# Shaping a minibinder against FlgN

The target is the flagellar protein FlgN from an unclassified Candidatus Epulonipiscium. The binding site runs across several helices and a connecting loop, mixing hydrophobic patches with charged side chains.

Target sequence: MAGIIFNLSDVLTDQIECYEGLYTLSTYKKTAIVNKDLDLLKEVTAREEEFLGRINILNQQRESILKDIALVSALDYKTITITTLVKKIGESKDISIKLLAQRDELHQVLDKVKAQNNQNKQLLAQSMEFVEYNLNAITSTQFEGMTPNYSKPKGFGNSYGGDDSISLFDFKQ

Starting minibinder, 71 residues: MSEEELEKLAEKFGISDPTDVYLFPAYAFDFIDKEDYEDAIIVLKYFKKKLPDHAEFIENLIKNFEERLKN

Predicted complex (target, then binder):
């Protein structure tokens, strides 16, 4: 029992680290978008794809550990959560306090990543709008601007193998 | 279910853009009620159609949630 609970805490530590890495990459992505630095954008996107594989592995590890905990604790794997686990083992124990703190930290880092990704999407969209506005306002229609005219309903991953990269999907094989 | 209804359902998780699928509550099973696993699977199937190049990653998320729903 005790050893496997510490294994859960170790996986949560690794998940938090992984999402902190994604947050850091998303701040470099902001810099690349603002500076129109295509080389940096390509590098950040490739690094983001490495985290996809790690997220999958960590999720599989966590679920395997939770299945074993549920079996040993007579908890239902279908509904096991950090909350139900700490209530079962004792909420005042040091490991229970740590697990709840790790859950809260994971929520906070996920919120940071989401907020930065939303800002990056808005910055990129504004860059595309700026190019379209200048083409419409200026009679010099031969100017290509910073990006070609895209089909806006398609976005960056419209064909999911099209002409632009999405942070989740710019893999190196 | 229409695309509009699916996007509205995805807002339940705070994630309506398929490119944010890796933030989806696969790491945060504590964040979703039992019924939310059913809704999450519906949303993930929608995202899978939008992101066919990464269908394997999304399918792994779906399988994890389906495992949680088994008796």
């Amino acid at each position: 029992m005790a050893g496997i609970i510490f294994n859960l805490s170790d996986v949560l530590t690794d998940q938090i680290e992984c999402y902190e890495g994604l947050y850091t990459l998303s701040t470099y992505k902001k810099t690349a978008i603002v500076n129109k630095d295509l080389d940096l954008l390509k590098e950040v996107t490739a690094r983001e794809e490495e985290f996809l594989g790690r997220i999958n592995i960590l999720n599989q590890q966590r679920e395997s550990i939770l299945k074993d905990i549920a079996l040993v604790s007579a908890l239902d794997y279908k509904t096991i959560t950090i909350t139900t686990l700490v209530k079962k083992i004792g909420e005042s124990k040091d490991i229970s306090i740590k697990l709840l703190a790790q859950r809260d930290e994971l929520h906070q880092v996920l919120d940071k990543v989401k907020a930065q990704n939303n800002q990056n999407k808005q910055l990129l969209a504004q860059s595309m709008e700026f190019v379209e506005y200048n083409l419409n306002a200026i009679t010099s229609t031969q100017f290509e601007g910073m990006t070609p005219n895209y089909s806006k309903p398609k976005g960056f991953g419209n064909s999911y193998g099209g002409d632009d990269s999405i942070s989740l999907f710019d893999f190196k094989q | 279910m229409s695309e509009e209804e699916l996007e509205k359902l995805a807002e339940k998780f705070g994630i309506s853009d398929p490119t944010d699928v890796y933030l989806f509550p696969a790491y945060a099973f504590d964040f979703i009620d039992k019924e939310d696993y059913e809704d999450a699977i519906i949303v993930l199937k929608y995202f899978k159609k939008k992101l066919p190049d990464h269908a394997e990653f999304i399918e792994n998320l779906i399988k994890n949630f389906e495992e949680r729903l088994k008796n």

All structures and binding effects here are computed estimates that would need testing in the lab. Each candidate is built on, and compared with, the best design so far, called the parent sequence.

## The hydrophobic patch and the target's loop

The first candidate combines Ile15Leu, Tyr22Ile, Tyr27Arg and Leu51Tyr. From what the model says, these likely diminish binding sharply, and no reliable complex emerges. Tyr22, in the binder's second helix, normally rests against target Leu22 and Ile55 and hydrogen-bonds to Asn117. Isoleucine lacks its ring and hydroxyl, though the other mutations could share the blame.

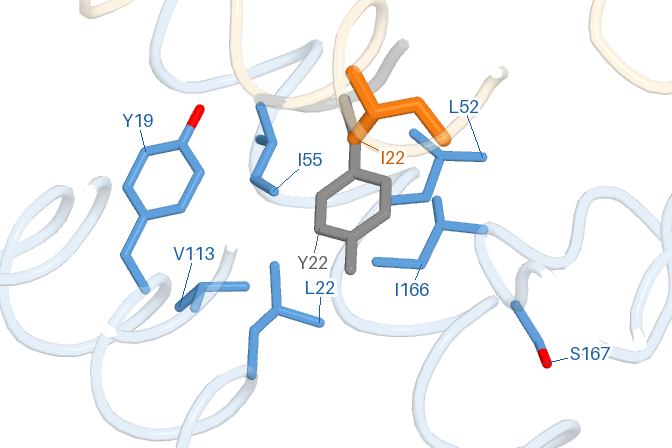
Tyr22Ile near target Tyr19, Leu22 and Ile55, with the old side chain gray, the new one orange and target residues blue. Each close-up shows one of several predicted models, with close polar atoms joined by dashes; the text counts only contacts that most of the models share.

Next is Ala26Trp, in the loop after that helix. Computationally, it binds less well than the parent sequence. Alanine only grazes target Arg62, and tryptophan finds no lasting partner. The binder shifts and its Asp17 loses a salt bridge to target Lys121, suggesting that the large ring fits poorly.

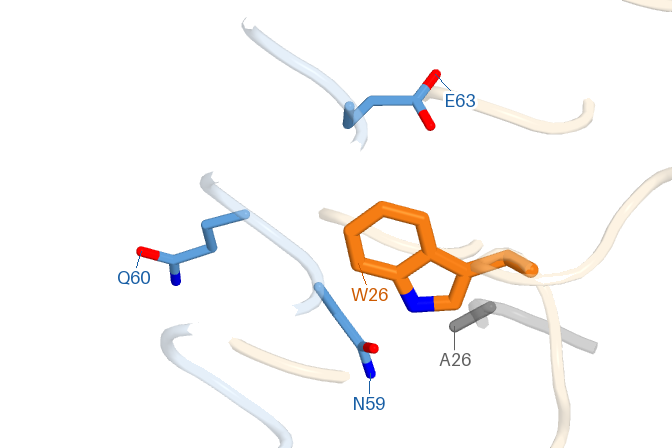
Ala26Trp beside target Asn59, Gln60 and Glu63.

By the model's reckoning, the variant with Pro52Val, His54Ile, Glu67Gln and Arg68Ile is a far weaker binder, without a dependable placement. In the parent's last helix, Glu67 pairs with target Lys67, while Arg68 pairs with Glu63 and hydrogen-bonds to the backbone of Ile80. Removing both charges plausibly matters more than changing loop positions 52 and 54, which have no steady contacts.

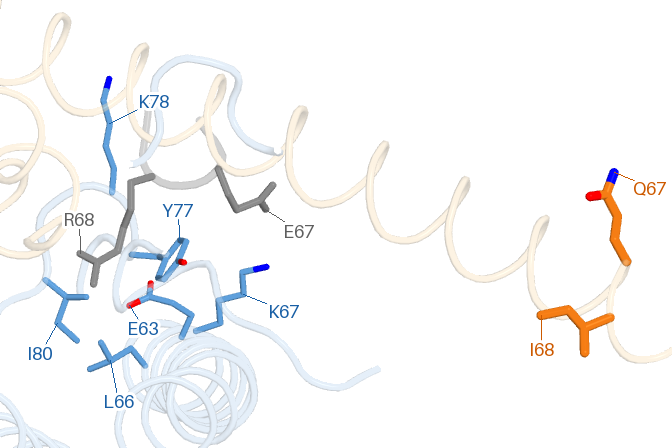
Arg68Ile and Glu67Gln laid onto the earlier pose, near target Glu63, Lys67 and Ile80.

Phe29Tyr, Lys49Arg, Lys50Arg and Leu69Val together likely leave binding about the same, the model says. The binder shifts, and the ring at 29, in its third helix, moves from target Arg62 to Glu63. Binder Asp30 gains a salt bridge to Arg62, and Phe31 meets Arg103. The other mutated residues make no steady contact. These conservative swaps seem tolerated, but the parent sequence stays.

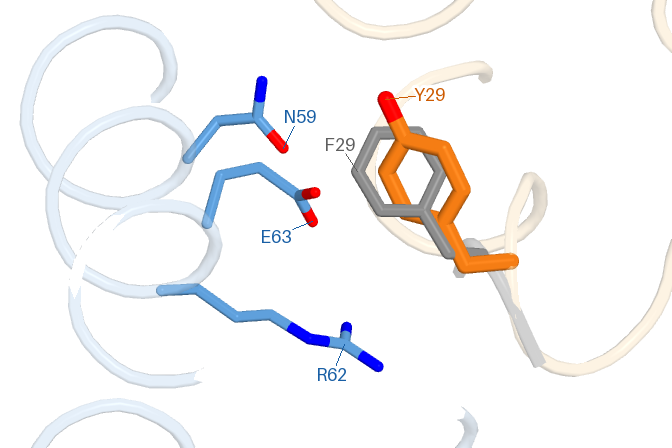
Phe29Tyr beside target Asn59, Arg62 and Glu63.

## Around target His107 and Glu49

Computationally, Phe31Leu binds far worse than the parent sequence and yields no trustworthy complex. Phe31, also in the third helix, lies against target His107. Leucine is hydrophobic too, so this lone mutation suggests that the ring's flat shape or reach matters.

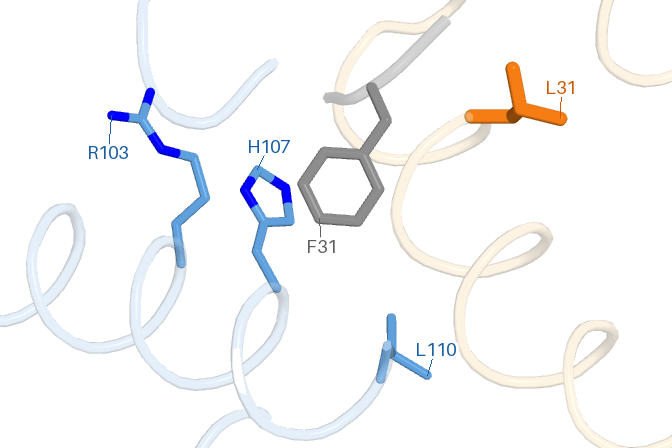
Phe31Leu laid onto the earlier pose, near target Arg103, His107 and Leu110.

By the model's reckoning, Asp53Lys is a stronger binder than the parent sequence. Aspartate, in the loop before the last helix, merely brushes target Gly161, whereas lysine forms a salt bridge with Glu49. Offering a positive charge to an acidic neighbor probably helps, and binder Tyr22 also gains contact with target Val113. This candidate becomes the parent sequence.

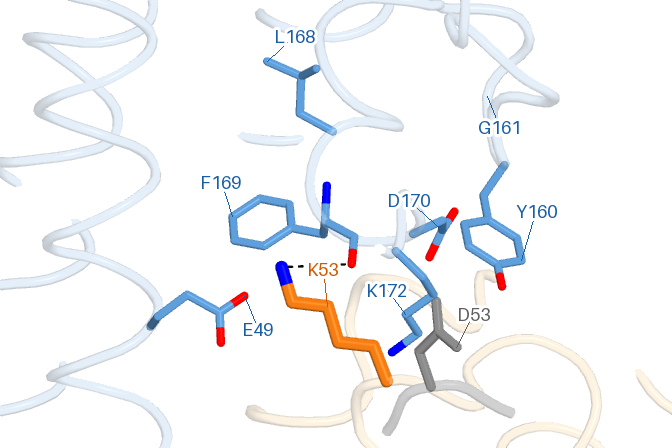
Asp53Lys with target Glu49, Tyr160 and Gly161.

The following candidate carries Tyr22Met, Pro25Leu, Lys34Trp and Arg68Ile. The model says binding likely falls steeply, and it cannot place the binder with confidence. The mutations remove the ring at 22, a rigid loop proline against target Asn59, a fourth-helix lysine against Lys78, and the arginine paired with Glu63. Any of these losses could be responsible.

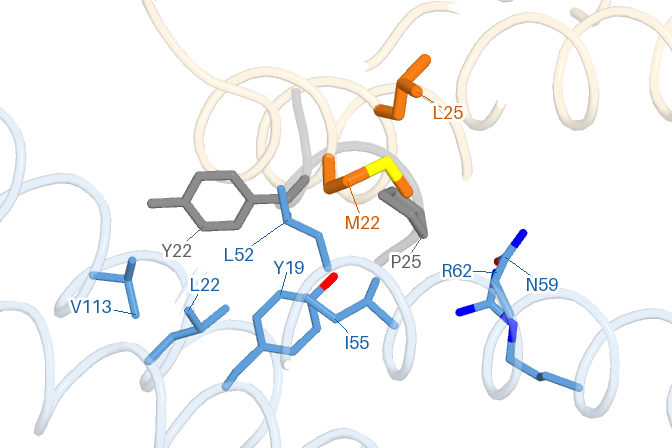
Tyr22Met and Pro25Leu laid onto the earlier pose, near target Tyr19, Leu22, Asn59 and Arg62.

Computationally, Phe31Tyr with Asn64Leu binds more favorably than the parent sequence. Phe31 has no steady contact in this parent, but tyrosine lies against target Arg103 and His107 and hydrogen-bonds to Arg103 and Asp104. A ring with a polar tip seems suited to this charged surface. In the last helix, Leu64 settles against target Asn59, which asparagine only skimmed. Binder Asp30 and His54 also gain hydrogen bonds to target Thr83 and Glu49, respectively. The credit cannot be divided, and both mutations join the parent sequence.

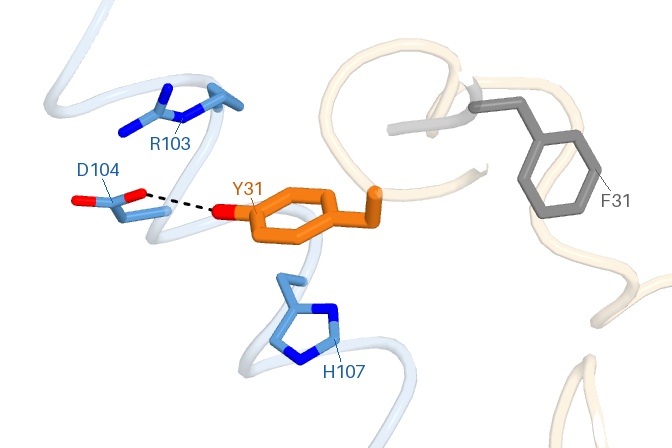
Phe31Tyr near target Arg103, Asp104 and His107, with the old binder laid onto the new pose.

## The charged edges and the middle of the site

By the model's reckoning, Asp17Glu with Lys34Pro makes a weaker binder. Glu17, in the loop before the second helix, keeps the salt bridge to target Lys121, and proline touches Thr79 as lysine did. However, binder Asp20 loses its bonds to target Asn117 and Lys121, and Tyr22 leaves Ile55. The longer acid may disturb its neighbors, or proline may strain the fourth helix.

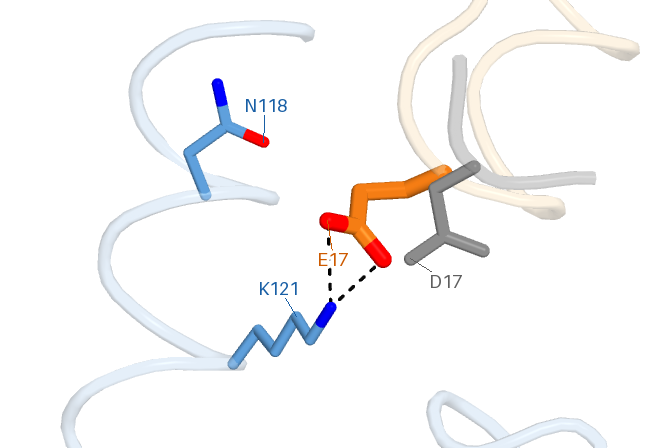
Asp17Glu beside target Asn118 and Lys121.

From what the model says, Phe29Leu, Phe57Trp, Arg68Ala and Leu69Val likely weaken binding greatly, leaving no credible complex. Phe57, in the last helix, nestles against target Leu52, Ile55 and Asn56, where tryptophan may be too bulky. The binder also gives up both Phe29's ring and Arg68's charge beside target Glu63, so no single cause stands out.

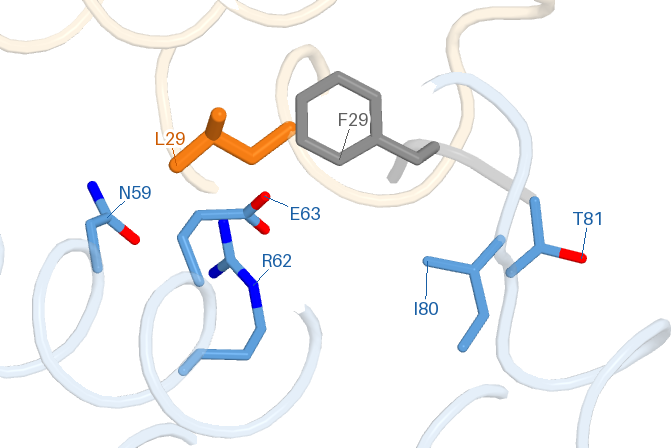
Phe29Leu laid onto the earlier pose, near target Arg62, Glu63 and Ile80.

Computationally, the combination of Phe29Leu, Asp30Ala, Tyr37Phe and Asn60Phe binds much less favorably, with no reliable placement. Asp30 in the third helix is a likely contributor: its carboxylate pairs with target Arg103, and it hydrogen-bonds to Thr83 and the backbone of Ile82 and Thr83. Alanine has no such polar group. Phenylalanine at 60 likewise cannot supply asparagine's hydrogen bond to target Asn56.

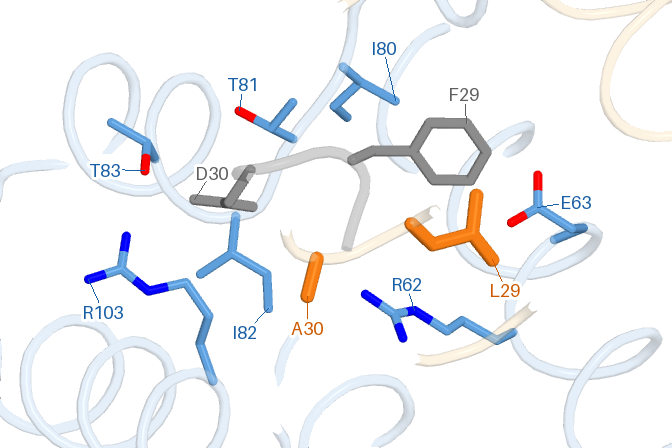
Phe29Leu and Asp30Ala near target Glu63, Ile82, Thr83 and Arg103.

Asp17Glu by itself is, by the model's reckoning, a weaker binder than the parent sequence. Glutamate touches target Lys121 but loses the salt bridge, and so does binder Asp20. The charge is unchanged, so the extra methylene presumably upsets the local geometry.

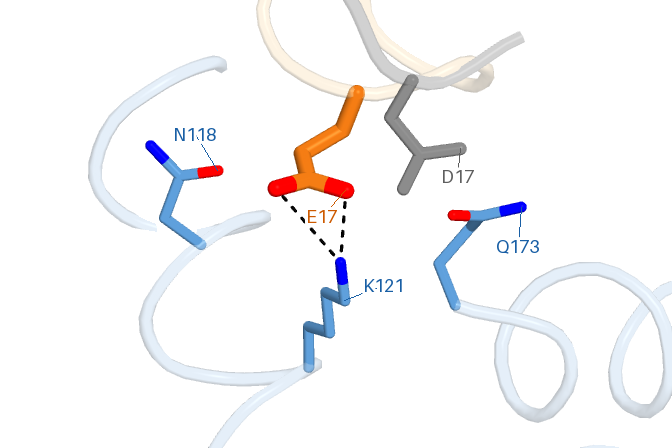
Asp17Glu with target Asn118, Lys121 and Gln173.

The next candidate combines Asp17Glu, Tyr22Phe, Tyr27Glu and Asn71Ser. From what the model says, it likely enhances binding, and it becomes the parent sequence. Phe22 still lies on target Leu52 but drops tyrosine's other contacts. In the third helix, Glu27 trades packing on target Leu106 and Leu110 for a hydrogen bond to His107. Terminal Ser71 meets target Tyr77, where asparagine only brushed Lys78. Binder Glu17 and Asp20 again lack salt bridges to Lys121, and Asp20 now leans on target Lys114. Since Asp17Glu alone is unfavorable, the other mutations probably compensate, though the contacts do not clearly show how.

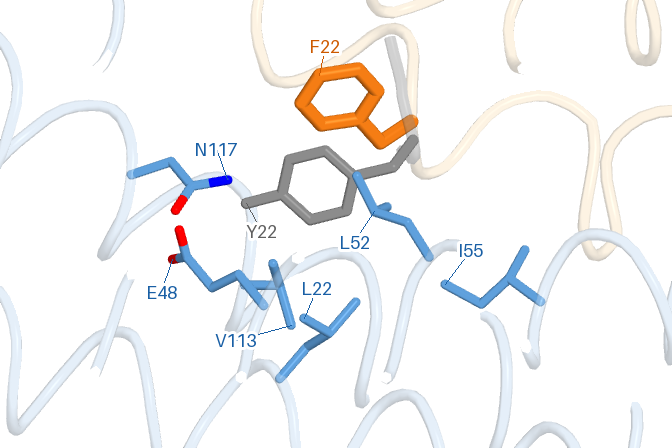
Tyr22Phe among target Leu22, Leu52, Ile55 and Asn117.

## The binder's loops and their neighbors

Computationally, Phe13Met, Gly14Glu, Ser16Leu and Arg68Asn together bind far less well, and the model settles on no convincing complex. Loop residue Gly14 hydrogen-bonds through its backbone to target Lys114, possibly in a shape that glutamate adopts less easily. Asparagine at 68 is shorter than arginine and has no charge to offer target Glu63. Positions 13 and 16 have no steady contacts to lose.

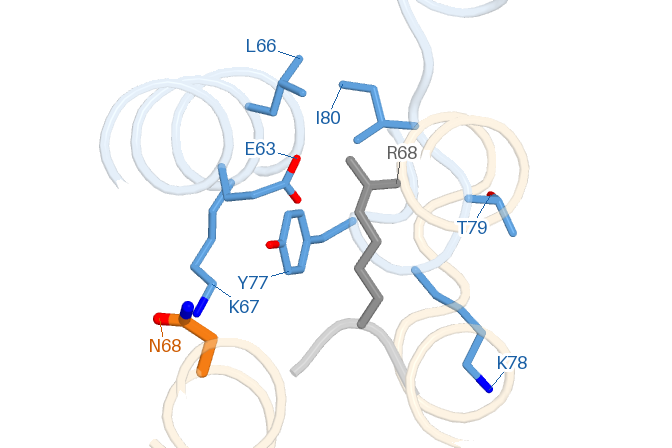
Arg68Asn laid onto the earlier pose, near target Glu63, Tyr77 and Ile80.

By the model's reckoning, the variant with Phe13Tyr, Glu17Phe, Leu23Gln and Phe29Met is much weaker, with no dependable docking arrangement. Leu23, in the second helix, sits among target Tyr19, Leu110, Val113 and Lys114, a largely hydrophobic setting that probably disfavors a polar amide. The acid beside target Lys121 and the ring against Glu63 disappear too, so the cause remains uncertain.

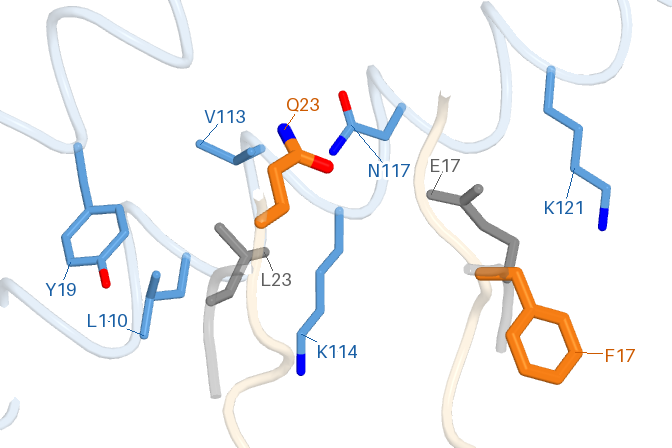
Leu23Gln and Glu17Phe laid onto the earlier pose, near target Tyr19, Leu110, Val113 and Lys121.

From what the model says, Ala26Leu likely diminishes binding. In this parent, the loop alanine tucks against target Tyr19 and Leu110, while leucine only skims them and Arg62. New contacts from binder Asp30 to target Thr81 and from Leu64 to Glu63 do not make up the difference. As with tryptophan, the position appears to prefer something small.

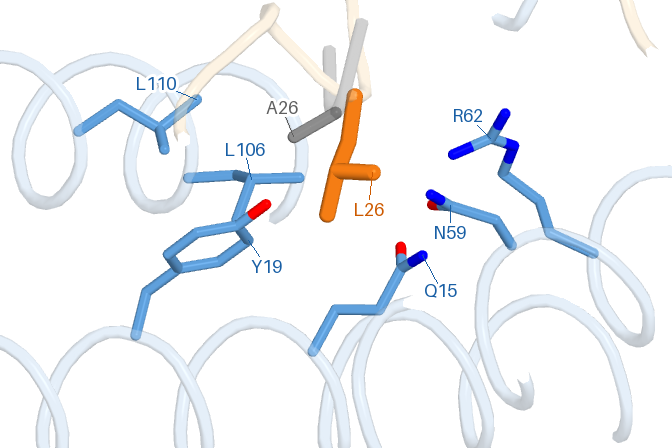
Ala26Leu near target Tyr19, Arg62 and Leu110.

## What FlgN wants from a binder

The best design carries Asp17Glu, Tyr22Phe, Tyr27Glu, Phe31Tyr, Asp53Lys, Asn64Leu and Asn71Ser. It is predicted to bind far better than the starting minibinder, with a confidently modelled interface.

Final sequence: MSEEELEKLAEKFGISEPTDVFLFPAEAFDYIDKEDYEDAIIVLKYFKKKLPKHAEFIENLIKLFEERLKS

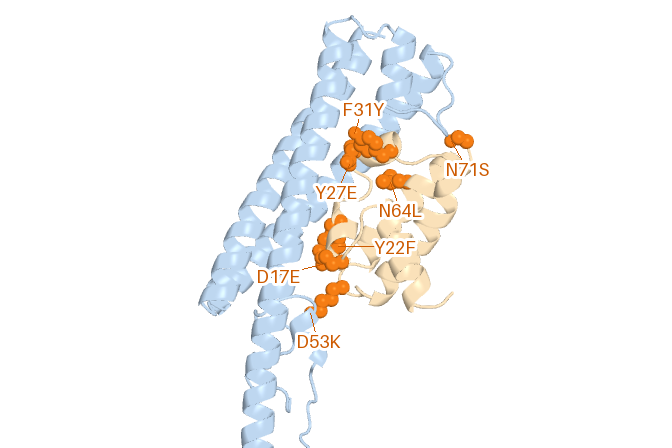
The final complex, with the target pale blue, the binder pale orange and side chains that differ from the start as orange spheres.

The predictions favor a closely fitted hydrophobic center: binder Leu23 and a small Ala26 against target Tyr19 and Leu110, with rings at 22 and 57 against Leu52. They also favor a ring at 29 beside target Glu63 and another at 31, where tyrosine reaches Arg103 and His107.

Around that center, they favor polar partners: binder Asp30 for target Arg103 and Thr83, Glu27 for His107, Asn60 for Asn56, Glu67 for Lys67, and Arg68 for Glu63 and the loop backbone. Lysine is preferred to aspartate at 53, although its salt bridge to target Glu49 is not a steady feature of the final complex.

Single mutations give the clearest predicted warnings: avoid bulk at 26, leucine at 31, and lengthening Asp17 on its own. Replacing Arg68 or removing the ring at 22 or 29 also looks risky, though that evidence comes only from candidates with several mutations.